The surface covered by this nanobody is mostly helical, a mixture of charged, polar and nonpolar side chains on a DUF4252 domain-containing protein from Flavobacteriaceae. Every structure here is computed, and every verdict on binding comes from a prediction of the interface, with nothing measured.

The target sequence is: MKKIISLIAILFITINTTAQIKEVSIDSKKNTKKTVRISNINLLGNLIGQLNKESNKDFYSMSYKDFKNTDQSDIKTFAIGNKETVKQYRDIMLTMILNKTNEKTIELEGNTISFKRKSNSIETLITNKDGKTSKMKWITKKHINILFPANKLN

The starting nanobody is: QVQLVESGGGLVQTGDSLRLSCAASGRTEDIDLMGWFRQAPGKERELVAAIYQLSGSTYYADFAKGRFTISRDNAKNMLYLRMSSLKPEDTAVYYCAADLADSTSGVGDFFDYWGQGTQVTVSS

In silico complex, binder last:
């Protein structure tokens, strides 16, 4: 049993600077829609994940740097759905770690989401309707809890 | 800071039903995941079932599907495991476990808090 309180505080400071990263990405922006950042993780200048909510709608999405196509610095976004779907999405990854499930694939808002587990980490592969793929960096149970904060999803 | 106390174990016959209870106290508002584990003599502890506070989602091990039901009463801070169609193979010490919403445990045990266990013995 370990507590990583100081690491969480460092991540919150890094999170406060993520507004500069978001301001340059056209792929993460919507000209006519307002979104609110619920949570994010940035490490060494890379967006590991950011949970977004539309301001006037019960609809969430995930933004991330694509770690599959590293010659592109684009931020990608996939839709998740309403708050209930977000909670189920979180629990899929946590349960895979808990019960040591190696792989799971779901269909989500027109995308195919493939999760792979290695030890206590989850890798997410996103295949859009055109068959193009992208990948989130491996995230741990700690990262999942930061990205899907219970106090903001209850 | 979380205490877990199991009850409801005992000696039963093959085919019987039994309900285990787990009373949680302390920082119960911070608990997100609760689960039941079991350990038979000479075997590794294994997950039986789990339930998430945030979503209400449940998980069952293959041997428990269709026979066991996990449930939670948040007002009473109680976790339950209803076991039906019990078999001699279900004989074990059953443990309640809890994990906080901000837990960083992920290398060793997934759960930070454990009860002392309650014995279930299923005779032929």
């Amino acid at each position: 049993m370990k507590k990583i309180i100081s690491l969480i505080a460092i991540l919150f400071i890094t999170i406060n600077t993520t507004a500069q990263i978001k301001e340059v990405s056209i792929d993460s922006k919507k000209n006519t829609k307002k979104t609110v950042r619920i949570s994010n993780i940035n490490l060494l200048g890379n967006l590991i994940g950011q949970l977004n909510k539309e301001s006037n709608k019960d609809f969430y999405s995930m933004s991330y740097k694509d770690f599959k196509n590293t010659d592109q610095s684009d931020i990608k976004t996939f839709a998740i759905g309403n708050k209930e779907t977000v909670k189920q999405y979180r629990d899929i990854m946590l349960t895979m770690i808990l019960n040591k499930t190696n792989e799971k694939t779901i269909e989500l808002e027109g995308n195919t989401i493939s999760f792979k587990r290695k030890s206590n980490s989850i890798e997410t592969l996103i295949t859009n309707k055109d068959g193009k793929t992208s990948k989130m960096k491996w995230i741990t149970k700690k990262h999942i809890n930061i990205l899907f904060p219970a106090n903001k999803l209850n | 800071q979380v205490q877990l106390v199991e009850s409801g174990g005992g000696l039963v016959q093959t085919g019987d039903s039994l309900r285990l209870s787990c009373a949680a106290s302390g920082r119960t508002e911070d608990i997100d995941l609760m689960g039941w584990f079991r350990q038979a003599p000479g075997k590794e502890r294994e997950l039986v079932a789990a339930i998430y506070q945030l979503s209400g989602s449940t998980y069952y091990a293959d041997f428990a599907k269709g026979r066991f039901t996990i449930s939670r009463d948040n007002a009473k801070n109680m976790l339950y495991l209803r076991m039906s169609s019990l078999k001699p193979e279900d004989t074990a010490v059953y443990y309640c476990a809890a994990d906080l919403a901000d837990s960083t445990s992920g290398v060793g045990d997934f759960f930070d808090y454990w009860g002392q266990g309650t014995q279930v013995t299923v005779s032929s």

Numbering runs sequentially along each chain, without an antibody scheme. Each variant is built on and compared with the baseline, the best design so far. Substituted residues always belong to the binder.

What does S57→G do in CDR2? It is expected to help, and becomes the baseline. Serine only grazes the target's Q88 and D91, and glycine makes no steady contact. The contacts do not explain the gain, though glycine's backbone freedom may suit the loop.

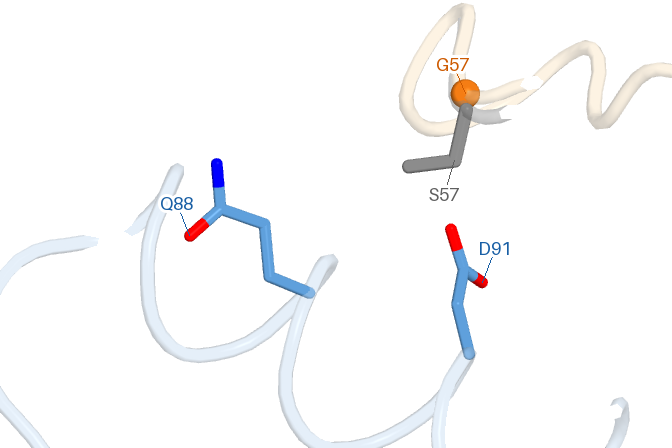
S57→G beside the target's Q88 and D91, with the old side chain gray, the new one orange and target residues blue. Only one of the repeated predictions is pictured each time, with dashes for its possible hydrogen bonds; the text follows the consensus of the predictions, so the two can differ.

How does L33→Y/S103→G, in CDR1 and CDR3, fare? It gives a large predicted loss. In the baseline, L33 brushes the target's L98 and the S103 backbone hydrogen-bonds to its N145. The variant cannot be placed reliably. Tyrosine may crowd the interface, or glycine may loosen CDR3.

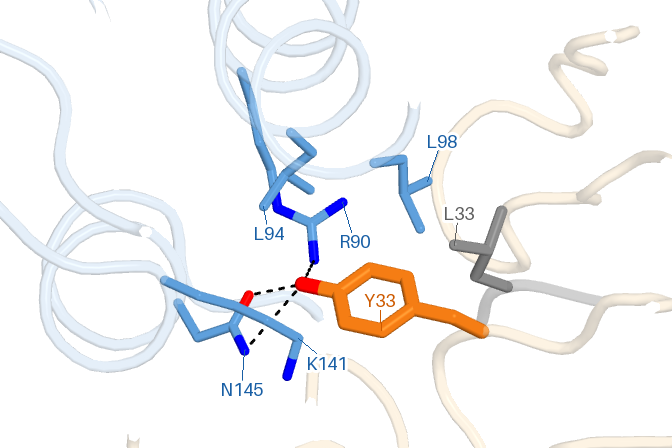
L33→Y with the target's R90, L94, L98 and K141.

What follows from A50→D/L54→R, both in CDR2? Predicted binding is sharply reduced, with no dependable binding mode. A50 lies just within reach of the target's L98, while L54 nestles among its K87, R90, A150, L153 and N154. Putting a negative charge near leucine and a positive one near two basic residues could each be costly.

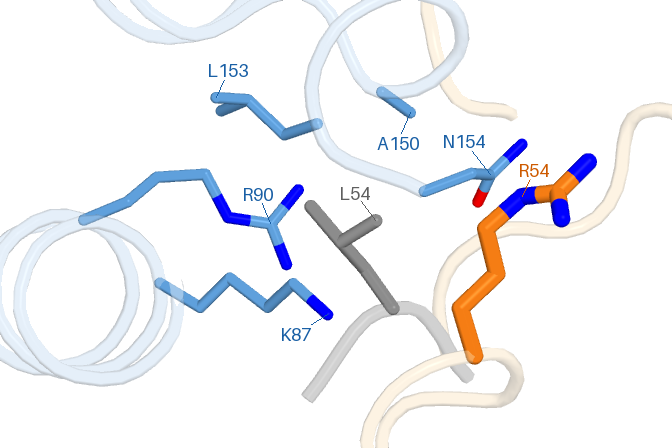
L54→R with the target's K87, R90, A150, L153 and N154.

What about Y52→N/T104→Q, in CDR2 and CDR3? The pair is predicted to be strongly deleterious. Y52 rests against the target's D91 and L94 and hydrogen-bonds to T95, while T104 touches its K142 and I146. The variant binds differently in the model, with N52 at the target's F67 and Q104 skimming S119. Losing the ring may remove an anchor, although neither substitution is isolated.

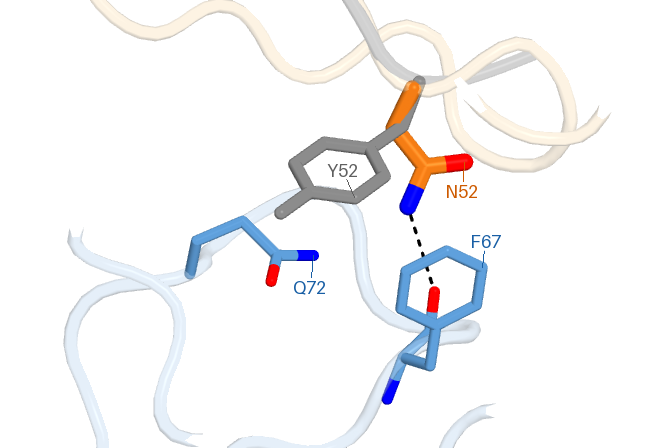
Y52→N in superimposed models, with the target's F67 and Q72.

How does Y52→E/S105→K compare with the baseline? It is expected to hurt badly. The binder again shifts, leaving E52 against the target's K137, while position 105 goes from no steady contact to a glancing one with its K142. Glutamate would plausibly be a poor neighbor for the acidic D91 and nonpolar L94 at the original site.

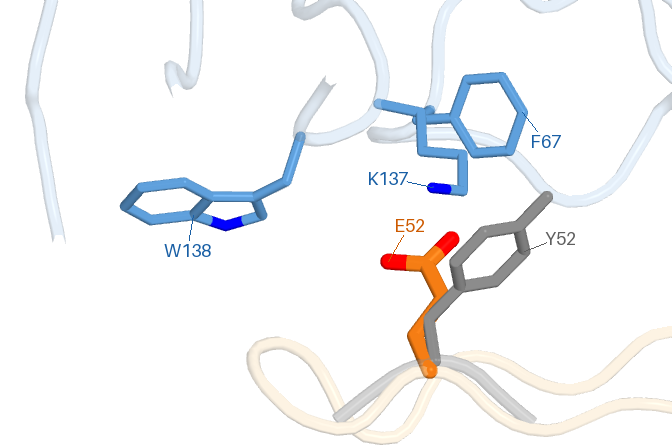
Y52→E in superimposed models, with the target's F67, K137 and W138.

What happens with L54→T/F110→E, in CDR2 and CDR3? A large loss is predicted, and the binder's placement becomes uncertain. Threonine offers less nonpolar surface to the site that L54 fills. F110 lies against the target's L94, I97, L98 and K141, a largely greasy patch where a carboxylate would probably be costly to bury. Either change could be responsible.

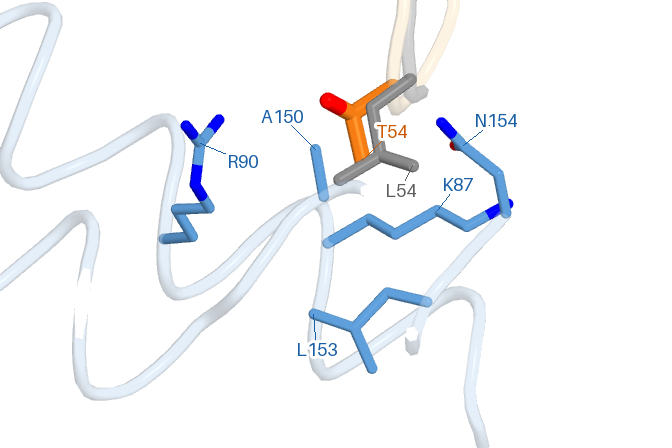
L54→T with the target's K87, R90, A150, L153 and N154.

What is the effect of A101→L in CDR3? Predicted binding is reduced. Alanine hardly reaches the target's A150, whereas leucine sits against it. The contacts do not account for the loss, and show that closer contact need not be better.

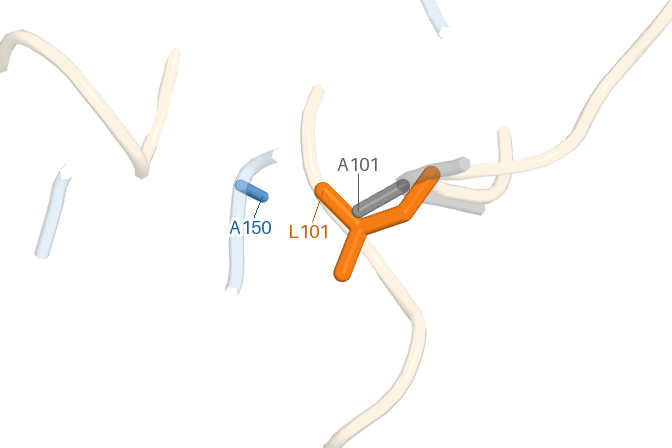
A101→L with the target's A150.

Where does T104→V/F111→Y, both in CDR3, lead? It leads to a large predicted loss. T104 touches the target's K142 and I146 and hydrogen-bonds to K142 through a backbone group, but valine keeps only a faint touch on K142. Y111 meets the target's L98 as phenylalanine does. The weaker contact at 104 or a new hydroxyl near a nonpolar patch might be the cause.

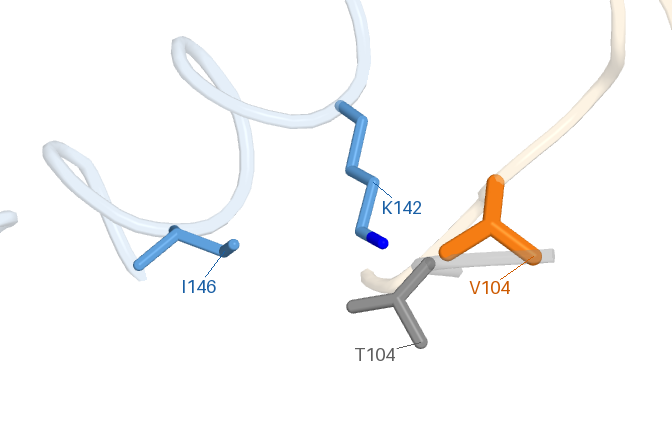
T104→V with the target's K142 and I146.

How does D32→N/Y52→F, in CDR1 and CDR2, turn out? It is predicted to be beneficial and is carried forward. The salt bridge from position 32 to the target's R90 becomes a hydrogen bond. F52 keeps the ring against the target's D91 and L94 but gives up the hydrogen bonds to T95. Elsewhere, the binder loses backbone hydrogen bonds from L54 to K87 and from S103 to N145, and the contact of T104 with K142. These losses leave the gain unexplained, but suggest that the ring matters more than its hydroxyl.

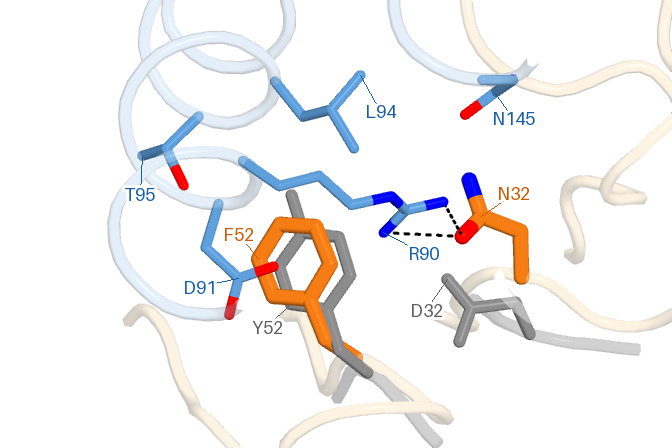
D32→N/Y52→F with the target's R90, D91, L94 and T95.

What does L54→W/D99→Y, in CDR2 and CDR3, bring? Predicted binding is greatly reduced, and no reliable complex emerges. Tryptophan may be too bulky for the space that L54 occupies beside the target's A150 and L153. Tyrosine also cannot replace the salt bridge from D99 to the target's K141.

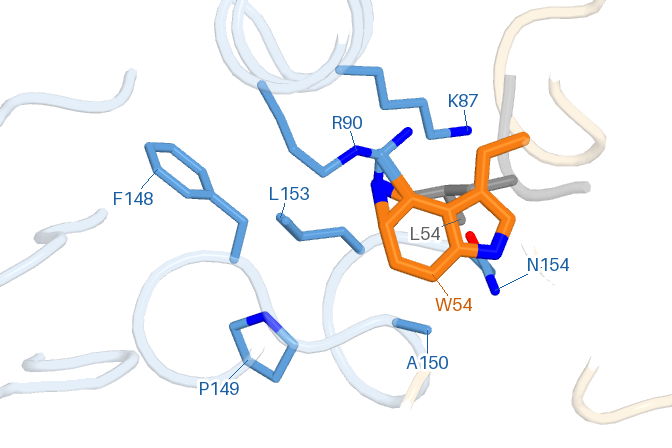
L54→W with the target's K87, R90, A150, L153 and N154.

What comes of Y59→T/F111→N, in CDR2 and CDR3? The pair is expected to hurt. Y59 lies along the target's T95 and N99, and threonine still touches the first while hydrogen-bonding to the second. N111 loses phenylalanine's contact with the target's L98. The binder's S103 gains hydrogen bonds to K141 and N145, but these apparently do not make up for two missing rings.

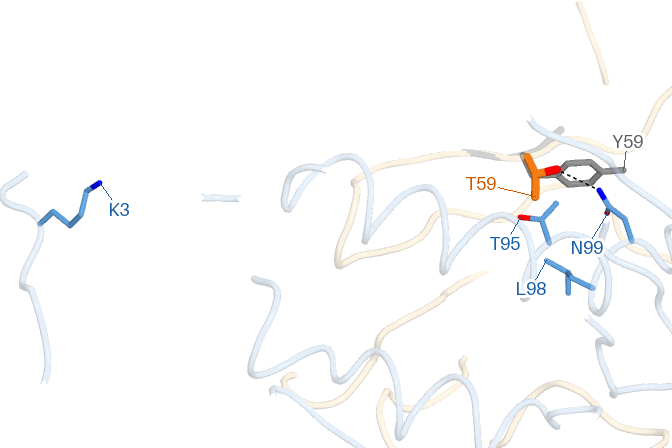
Y59→T with the target's T95, L98 and N99.

What does F52→I do by itself? It is predicted to be strongly deleterious. Phenylalanine covers the target's D91 and L94, and with isoleucine the binder has no well-defined placement. Both side chains are hydrophobic, so the site seems to need the reach or flat face of a ring.

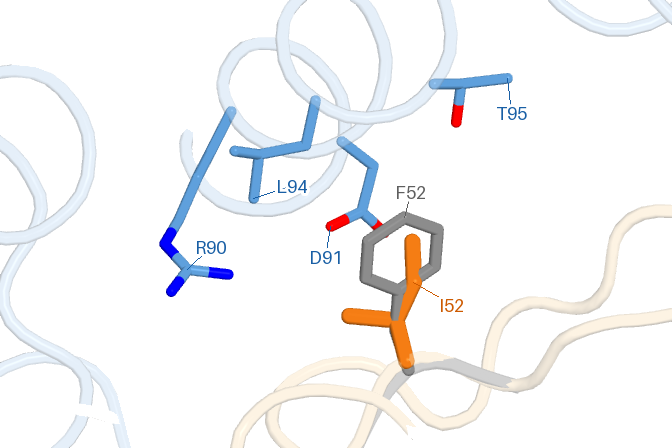
F52→I with the target's R90, D91, L94 and T95.

What about A101→L/G106→P in CDR3? This is a predicted gain, and both substitutions enter the baseline. Where alanine only brushes the target's N145, L101 forms a backbone hydrogen bond to it and rests against A150. P106 loses glycine's backbone hydrogen bond to the target's N120. Proline may stiffen the loop in a shape that suits leucine. However, the earlier predicted loss with A101→L came before D32→N/Y52→F, so proline cannot be given the credit.

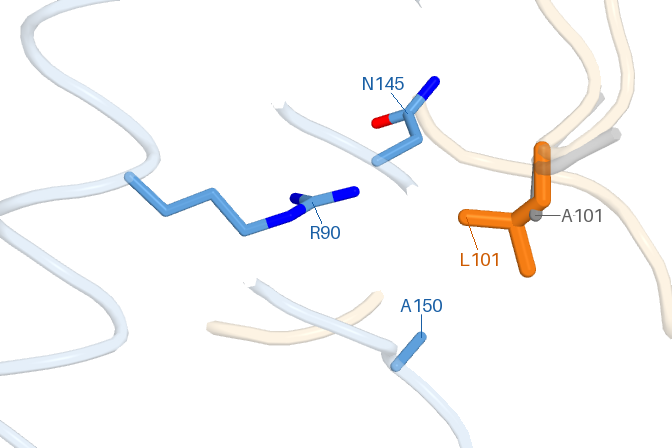
A101→L with the target's R90, N145 and A150.

How does E29→S/F52→I, in CDR1 and CDR2, perform? It is expected to hurt severely, and the model finds no convincing fit. E29 has no steady target contact to lose. Removing the ring from the target's D91 and L94 is the likelier cause, given the result for F52→I alone.

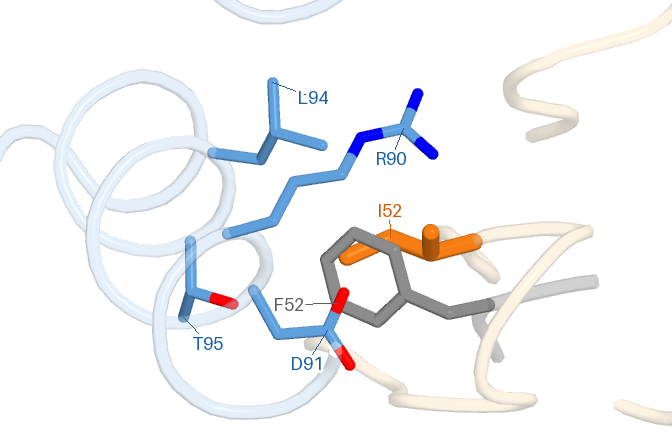
F52→I with the target's R90, D91, L94 and T95.

What is the result of L54→E? The predicted loss is large, with no trustworthy binding mode. The target's K87 and R90 might seem to invite an acid, but leucine also touches its A150, L153 and N154. The site probably favors a fitted nonpolar group, with the basic residues contributing their hydrocarbon stems.

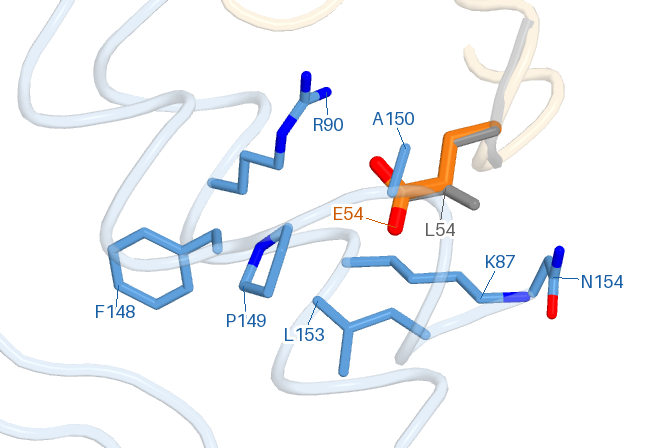
L54→E with the target's K87, R90, A150, L153 and N154.

What happens with Q53→L/S105→N, in CDR2 and CDR3? Predicted binding is much reduced, and the complex becomes uncertain. Neither original residue touches the target steadily, so the contacts offer no explanation. An effect on loop shape is possible, especially as Q53 sits between F52 and L54.

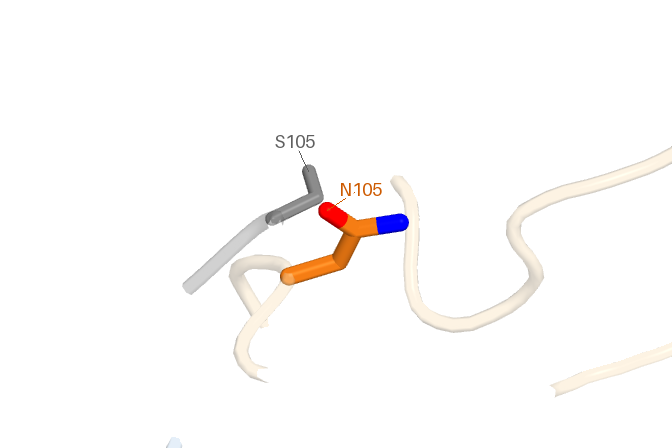
S105→N, with no target residue close enough to be drawn.

How do F52→I/S105→N behave together? They are predicted to be highly deleterious, again without a reliable placement. S105 has no steady contact, while F52 covers the target's D91 and L94. Since F52→I alone gives a large predicted loss, this says little about asparagine at 105.

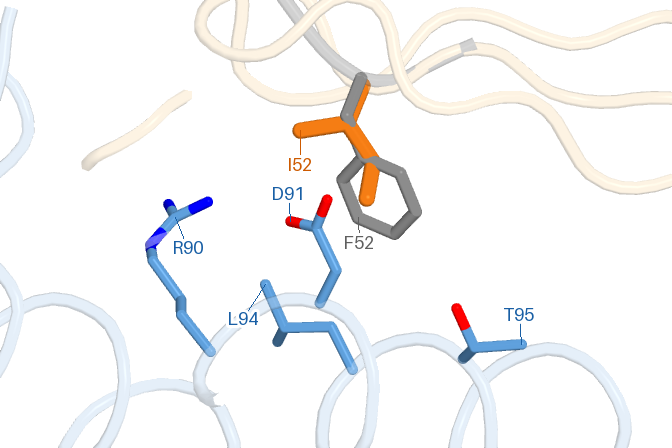
F52→I with the target's R90, D91, L94 and T95.

What does G57→N/L101→Y, in CDR2 and CDR3, change? Predicted binding is essentially unchanged, and the baseline stays. N57 hydrogen-bonds to the target's D91, which glycine only grazes. Y101 keeps leucine's backbone hydrogen bond to the target's N145 and its contact with A150. Both positions appear to have room, although opposing effects could cancel.

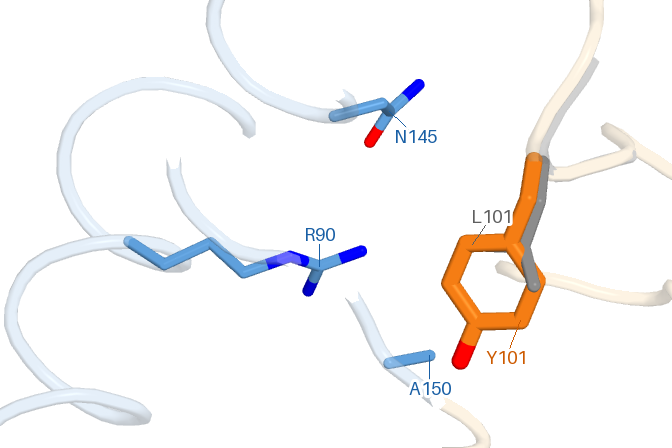
L101→Y with the target's R90, N145 and A150.

The best design carries D32→N/Y52→F/S57→G/A101→L/G106→P. Its interface is modelled with confidence, and its predicted binding is greatly improved over the start.

Its sequence is: QVQLVESGGGLVQTGDSLRLSCAASGRTEDINLMGWFRQAPGKERELVAAIFQLSGGTYYADFAKGRFTISRDNAKNMLYLRMSSLKPEDTAVYYCAADLLDSTSPVGDFFDYWGQGTQVTVSS

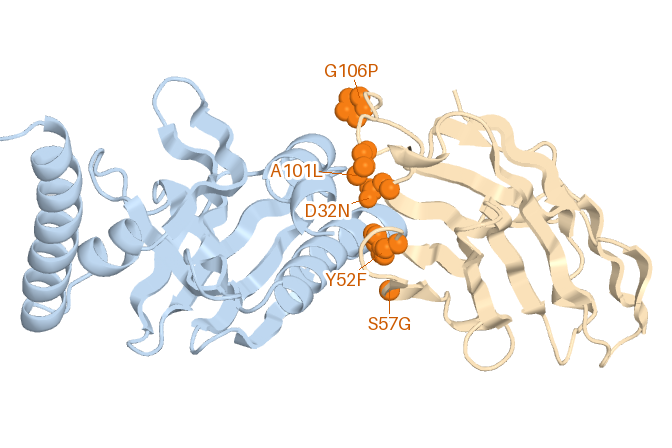
The whole final complex, with the target pale blue, the binder pale orange and side chains that differ from the start as orange spheres.

Against this target, the predictions favor an aromatic ring at binder position 52, over the target's D91 and L94, and leucine at 54, among its K87, R90, A150, L153 and N154. Single substitutions support these two most directly. Evidence from paired substitutions favors keeping F110 and F111 on the nonpolar patch around the target's L98, which the framework's L47 also touches, and Y59 along its T95 and N99.

The favored design adds polar contacts from the binder's N32 to R90, S55 to D91 and D99 to K141. It has glycine at 57, and leucine at 101 alongside proline at 106. The predictions argue against replacing the ring at 52 with an aliphatic or polar group, against charge or a marked size change at 54, and against polar side chains facing L98. They also caution against assuming that an extra hydrogen bond will help, or that a loop residue without contacts is free to change.